Side-chain substitutions in a minibinder against a DUF4833 protein

The target is a DUF4833 domain-containing protein from Weeksellaceae.

Target sequence: MKSIYLLPLILFSIFVQAQKGYPTPPTSTNRLFYIQHNESKNTFVYDAIFSTKEHLDEQNPVNIYRILYEANGEKKTLTAIQKKLAYGLKIKKKEKNVFLLTLVSYPSQQLILKLNAKKHPVVLTTVNGKEMTLNRVFLKKKSGTGGLSVKLDYILFHGTDKNGNSIQEKIIL

Starting minibinder sequence: MDLEEELAELPPETQAKIFALIMTLSAEVWDEEEEESKKAEEEGDEEELNKLVRKTKRKVKAAV

A model of the two together, with the target as the first chain:
Amino acid sequence: MKSIYLLPLILFSIFVQAQKGYPTPPTSTNRLFYIQHNESKNTFVYDAIFSTKEHLDEQNPVNIYRILYEANGEKKTLTAIQKKLAYGLKIKKKEKNVFLLTLVSYPSQQLILKLNAKKHPVVLTTVNGKEMTLNRVFLKKKSGTGGLSVKLDYILFHGTDKNGNSIQEKIIL
Amino acid sequence: MDLEEELAELPPETQAKIFALIMTLSAEVWDEEEEESKKAEEEGDEEELNKLVRKTKRKVKAAV
């Protein structure tokens, strides 16, 4: 292996973060999805919790945490306010390894946690009539707005369809 | 009534706006309130936590 590729790789990593904007959380077999916003790299991550190798934890099947990419990538739990008002879930077991998840701030967007054919945990949802295995939610506010004057642009749902192809569905606000 | 129950009666498009607003405010507006919330949680100050929750609800209602 030649050292030439190390220099471009280092520069590319720095340049990519500045130009492409948004980090991707480290890969995890328990990853369900994550939420990001256009003016912060901080990322809210939803991971499945298993009580055994084959069974989602019946009392608490989802772990939610933040990765503070704006502050050196530190992982933190949600504050009580974030949990109660924004990023928390209400969870209803339907059957073994099947749960209805409801975001406390978006109850009409139903999320179904289950295991796929390979026994990996996935979250299914339907956006604009299209079913997907969800992997990312991105919220876009209009630049130059904030606080009470904030204007919202769209919500972007990233996932894969039933054939495994990448798809995106947008809700214009 | 909790937030989820209040929102479930609204049209889905209104819920989407509230969802995006709350998520955006929590990422942008709550840096100072996060420090206050963390202190209140560590000290067990339920009144301060309730005050922060009410403040956030007012911001959301005003923006919708």

All structures and binding outcomes described here are computed predictions, and none has been measured.

The first design substitutes F19L in the binder's second helix and is predicted to bind far more weakly than the start. F19 lies against the target's L103, S105, Y106, V137, L139 and I155, a largely hydrophobic pocket. With leucine, the binder cannot be placed reliably, which suggests that the smaller, branched side chain fills this space poorly. The start remains the running best.

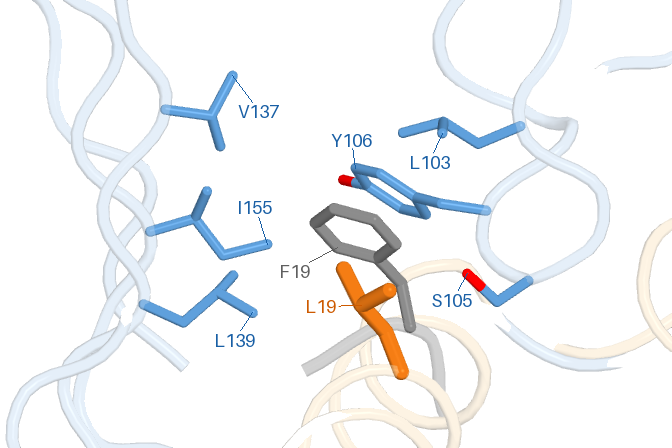
F19L, with the old side chain in gray, the new one in orange and target residues, including L103, Y106 and L139, in blue. In every panel, a dashed line is a polar contact in that particular model; a bond that most other predictions lack is treated as absent in the text.

E28V, in the third helix, leaves predicted binding about the same. E28 sits near the like charge of the target's E39, whereas valine makes no lasting contact. Any relief of repulsion may be offset as the binder's M23 loses its backbone hydrogen bond to the target's H37. The substitution is not kept.

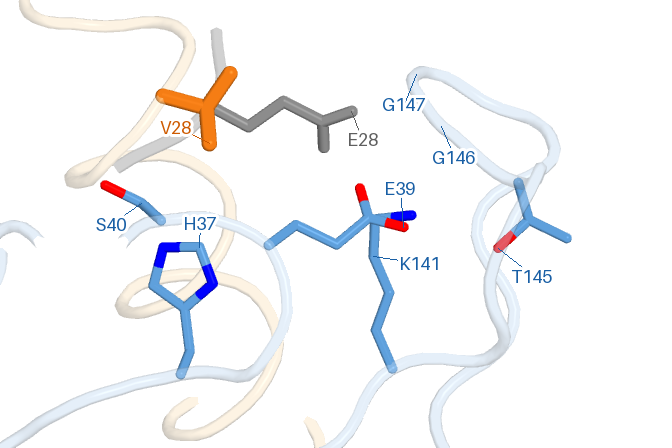
E28V, with target residues including H37, E39 and K141.

With F19Y, the design comes out far behind in the prediction. Tyrosine keeps the ring that occupies the hydrophobic pocket, yet no dependable binding arrangement emerges. The pocket may lack the room or a suitable hydrogen-bond partner for the added hydroxyl, and F19 stays.

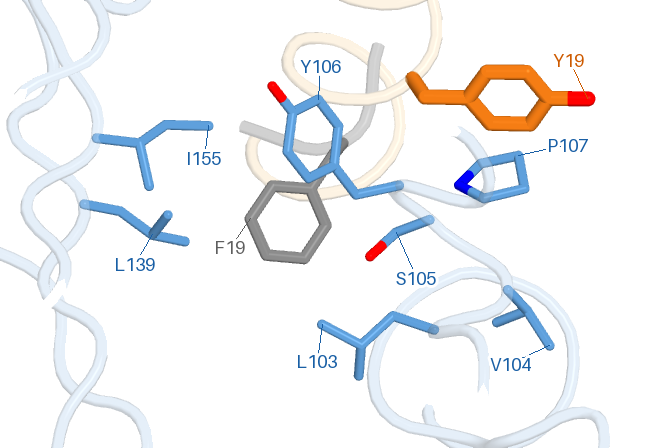
F19Y, with target residues including L103, S105, Y106 and I155.

E41G, in the third helix, makes little difference to predicted binding. Glutamate touches the target's A80 and hydrogen-bonds to its backbone, and glycine does neither. New contacts elsewhere may compensate, including a salt bridge from the binder's D31 to the target's R66. The start is still the running best.

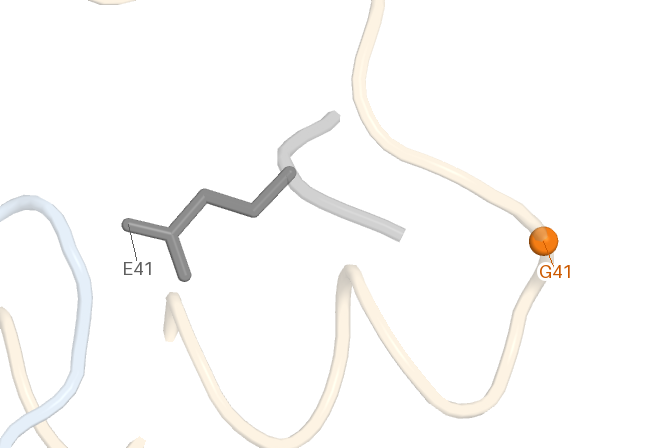
E41G, with the old binder laid onto the new pose and no target residue near enough to draw.

L25F, in the loop after the second helix, is predicted to stabilize the complex. Leucine touches the target's G147, while phenylalanine has no consistent partner, so its own contacts do not explain the gain. The effect may be indirect, since the binder's L21 now meets the target's V150. This design becomes the running best.

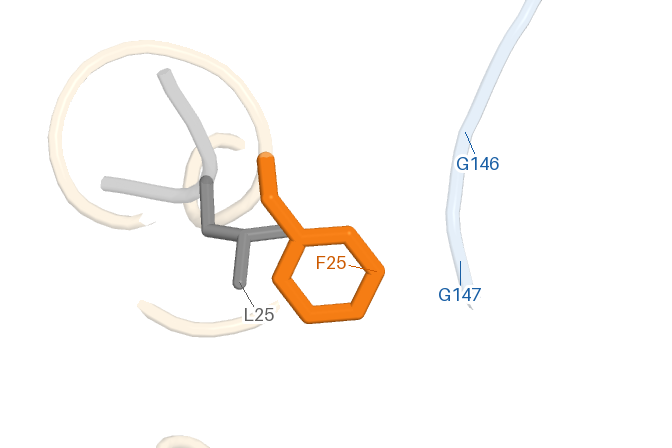
L25F, with the target's G146 and G147.

The next design combines A16V and A20Y in the second helix and is predicted to bind much more weakly. A16 rests against the target's Y106 and A20 against its L152, and after the change the complex cannot be modelled with confidence. Small side chains probably let this helix approach closely, although either substitution could be responsible. Both alanines stay.

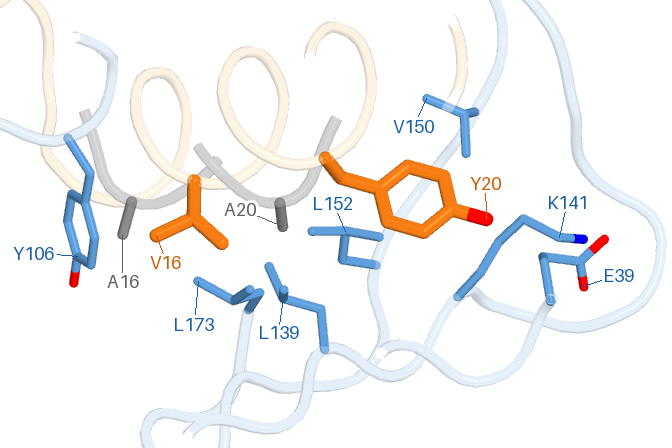
A16V and A20Y, with target residues including Y106, L139 and L152.

F19S comes out behind the running best in the prediction. Serine hydrogen-bonds to the target's S105 and still touches its Y106, but no longer reaches L103, V137, L139 or I155 in the pocket. Together with the leucine and tyrosine results, this suggests a site suited to both the shape and the nonpolar character of phenylalanine, which is retained.

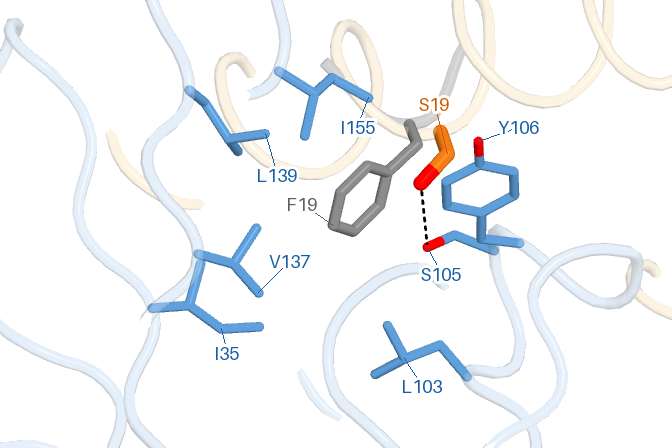
F19S, with target residues including L103, S105, Y106 and V137.

A design with M23V, near the end of the second helix, is predicted to bind more tightly. Valine gives up methionine's contact with the target's A86 but keeps those with Y87 and L139. Its backbone also hydrogen-bonds to the target's H37 and Y87, as methionine's does in the start but not in the L25F design, and the backbone of the binder's T24 bonds to the target's K141. The shorter side chain may let the helix end settle closer. M23V is carried forward.

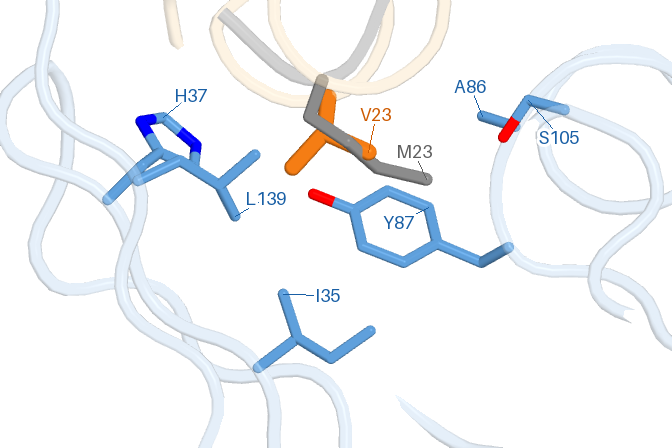
M23V, with target residues including H37, A86, Y87 and L139.

Together, L3V and E4I in the first helix are predicted to destabilize the complex. Valine loses leucine's contacts with the target's L85 and S105. Isoleucine still touches the target's K90 and V104, but lacks glutamate's contacts with T102 and P107 and its backbone hydrogen bond to V104. The helix appears less well seated, though the two effects cannot be separated, and neither substitution is kept.

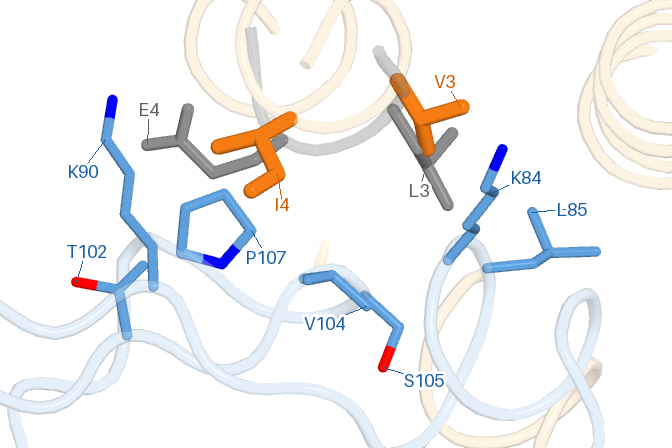
L3V and E4I, with target residues including L85, K90, V104 and P107.

E33L, in the third helix, puts the design far ahead in the prediction. Glutamate only grazes the target's I81, and leucine only brushes its I81 and L85, so direct contact hardly accounts for so large a gain. Removing a charge beside this hydrophobic patch may help, as may leucine's preference for helices. Elsewhere, the binder's A20 and L21 gain contacts with the target's I155 and L152, respectively. This is the new running best.

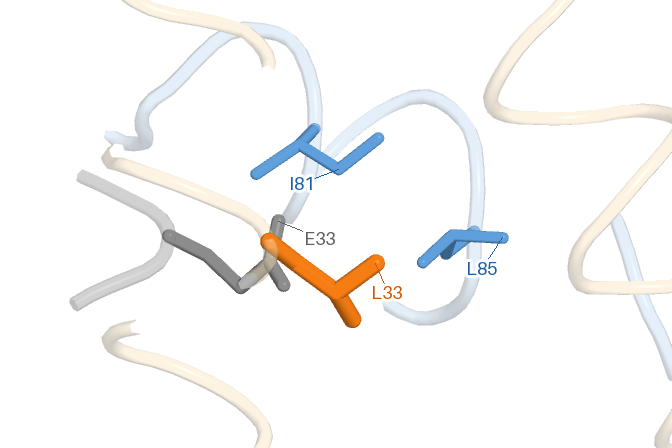
E33L, with the target's I81 and L85.

Pairing P12H in the second helix with W30N in the third gives a design predicted to bind more weakly. Proline touches the target's S108, while histidine hydrogen-bonds to its Y106, S108 and Q109. Tryptophan covers the target's I81, Q82 and L85, and asparagine holds none of them. Losing that broad surface plausibly outweighs the new polar bonds, but neither substitution is tested alone. Both are dropped.

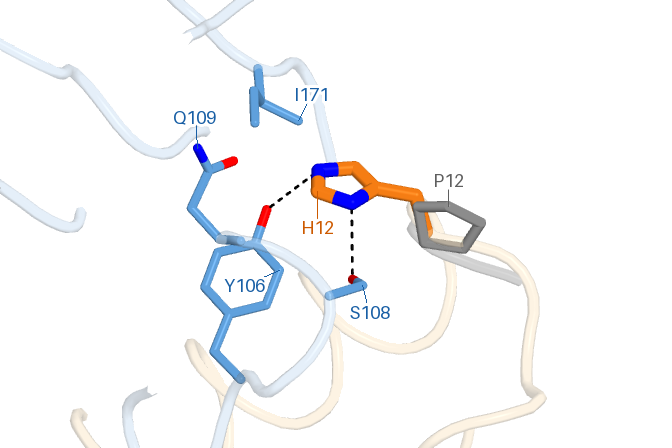
P12H, with the target's Y106, S108, Q109 and I171.

D2S, near the binder's amino terminus, comes out level in the prediction. Neither aspartate nor serine engages the target consistently in this comparison, so there seems little to gain or lose. The running best is unchanged.

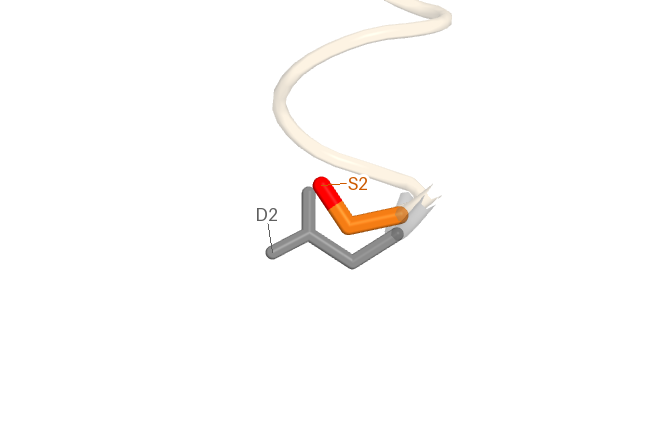
D2S, with no target residue close enough to be shown.

With N50D in the fourth helix, predicted binding is essentially unchanged. Asparagine's hydrogen bond to the target's K84 becomes a salt bridge, while the binder's K57 loses hydrogen bonds to the target's S105 and K84 backbone. These changes may cancel, and N50 stays.

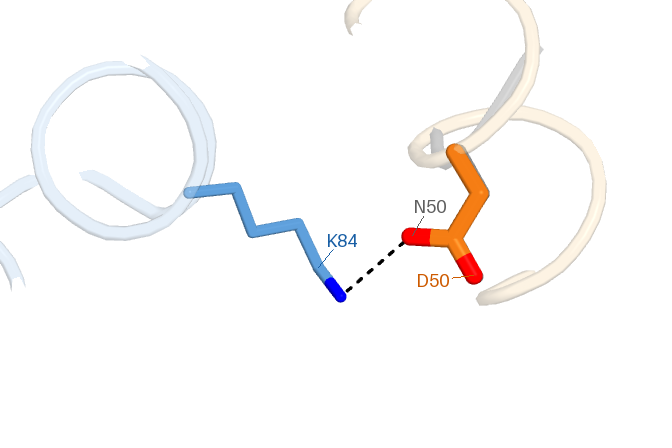
N50D, with the target's K84.

The neighboring substitution L49D is predicted to destabilize the complex. Leucine lies against the target's A80 and K84, and aspartate trades this for a salt bridge to K84. A charged group pays a price for shedding water, and here nonpolar contact with the alanine and the lysine's long carbon chain seems worth more. L49 is retained.

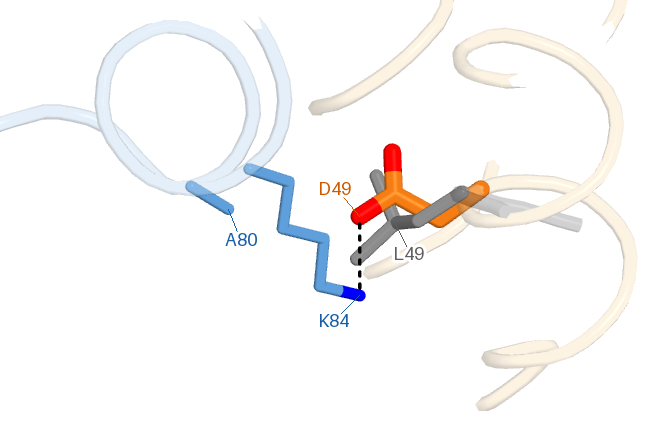
L49D, with the target's A80 and K84.

A design carrying E4V in the first helix and K57R in the fourth is predicted to bind more tightly. Valine gives up glutamate's salt bridge to the target's K90 but touches its K90, V104 and P107, and the binder's D2 takes over the bridge. Arginine keeps only lysine's hydrogen bond to the backbone of the target's V104, losing the contacts with K84, L85 and S105. Better packing of the first helix is a plausible cause, though neither substitution can be credited alone. Both enter the running best.

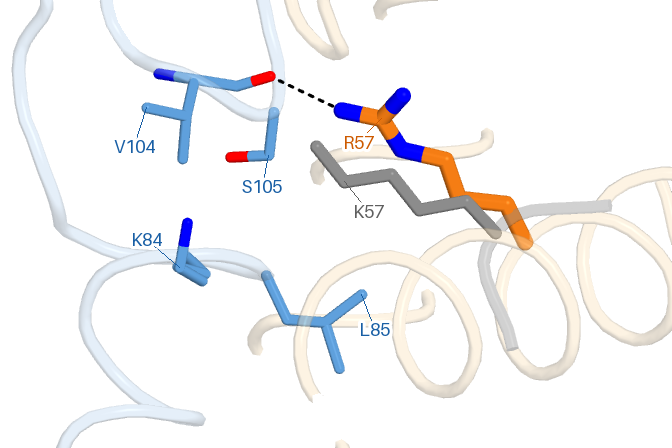
K57R, with the target's K84, L85, V104 and S105.

L21F, in the second helix, comes out neither ahead nor behind in the prediction. Both side chains rest on the target's V150 and L152, so the ring apparently finds little extra to grip. L21 stays.

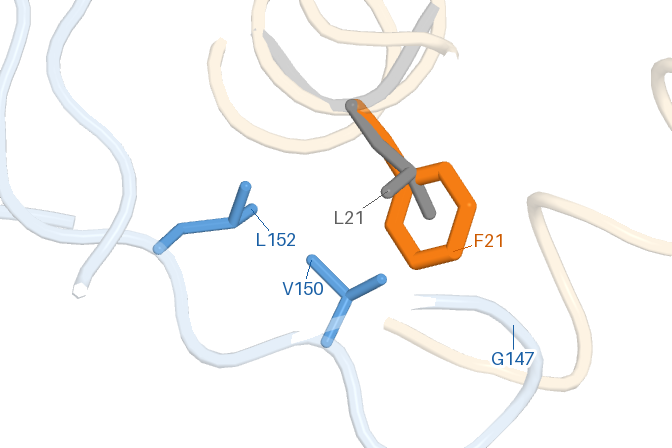
L21F, with the target's G147, V150 and L152.

The best design overall carries E4V, M23V, L25F, E33L and K57R, and is predicted to bind far more tightly than the start.

Final sequence: MDLVEELAELPPETQAKIFALIVTFSAEVWDELEEESKKAEEEGDEEELNKLVRKTRRKVKAAV

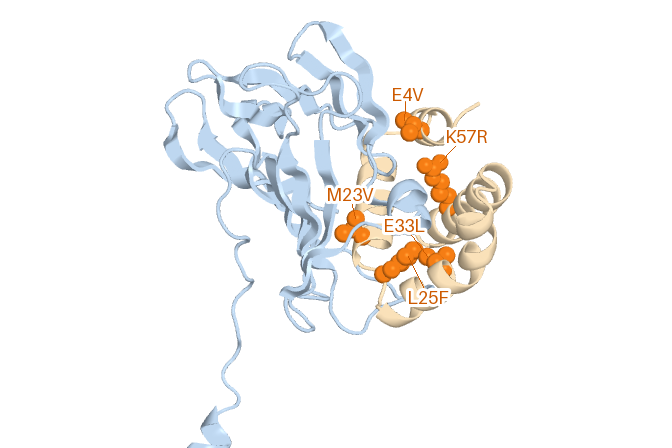
The whole final complex, with the target in pale blue, the binder in pale orange and side chains that differ from the start as orange spheres.

Against this target, the predictions favor a binder whose second helix places phenylalanine at position 19 in the pocket around the target's L103, Y106 and L139. On the same helix they favor small residues at 16 and 20, judged as a pair, and valine over methionine at 23, while leucine or phenylalanine serves at 21. Phenylalanine is preferred at loop position 25, for reasons the contacts leave unclear.

Along the target helix bearing A80, I81, K84 and L85, the predictions favor nonpolar binder side chains: leucine at 33 and 49, and probably tryptophan at 30. Near the target's V104, they favor valine at binder position 4 together with arginine at 57. Binder positions 2, 28, 41 and 50 tolerate the substitutions tried. The changes to avoid are replacing F19, enlarging both close-lying alanines, and giving up hydrophobic contact in exchange for a hydrogen bond or salt bridge.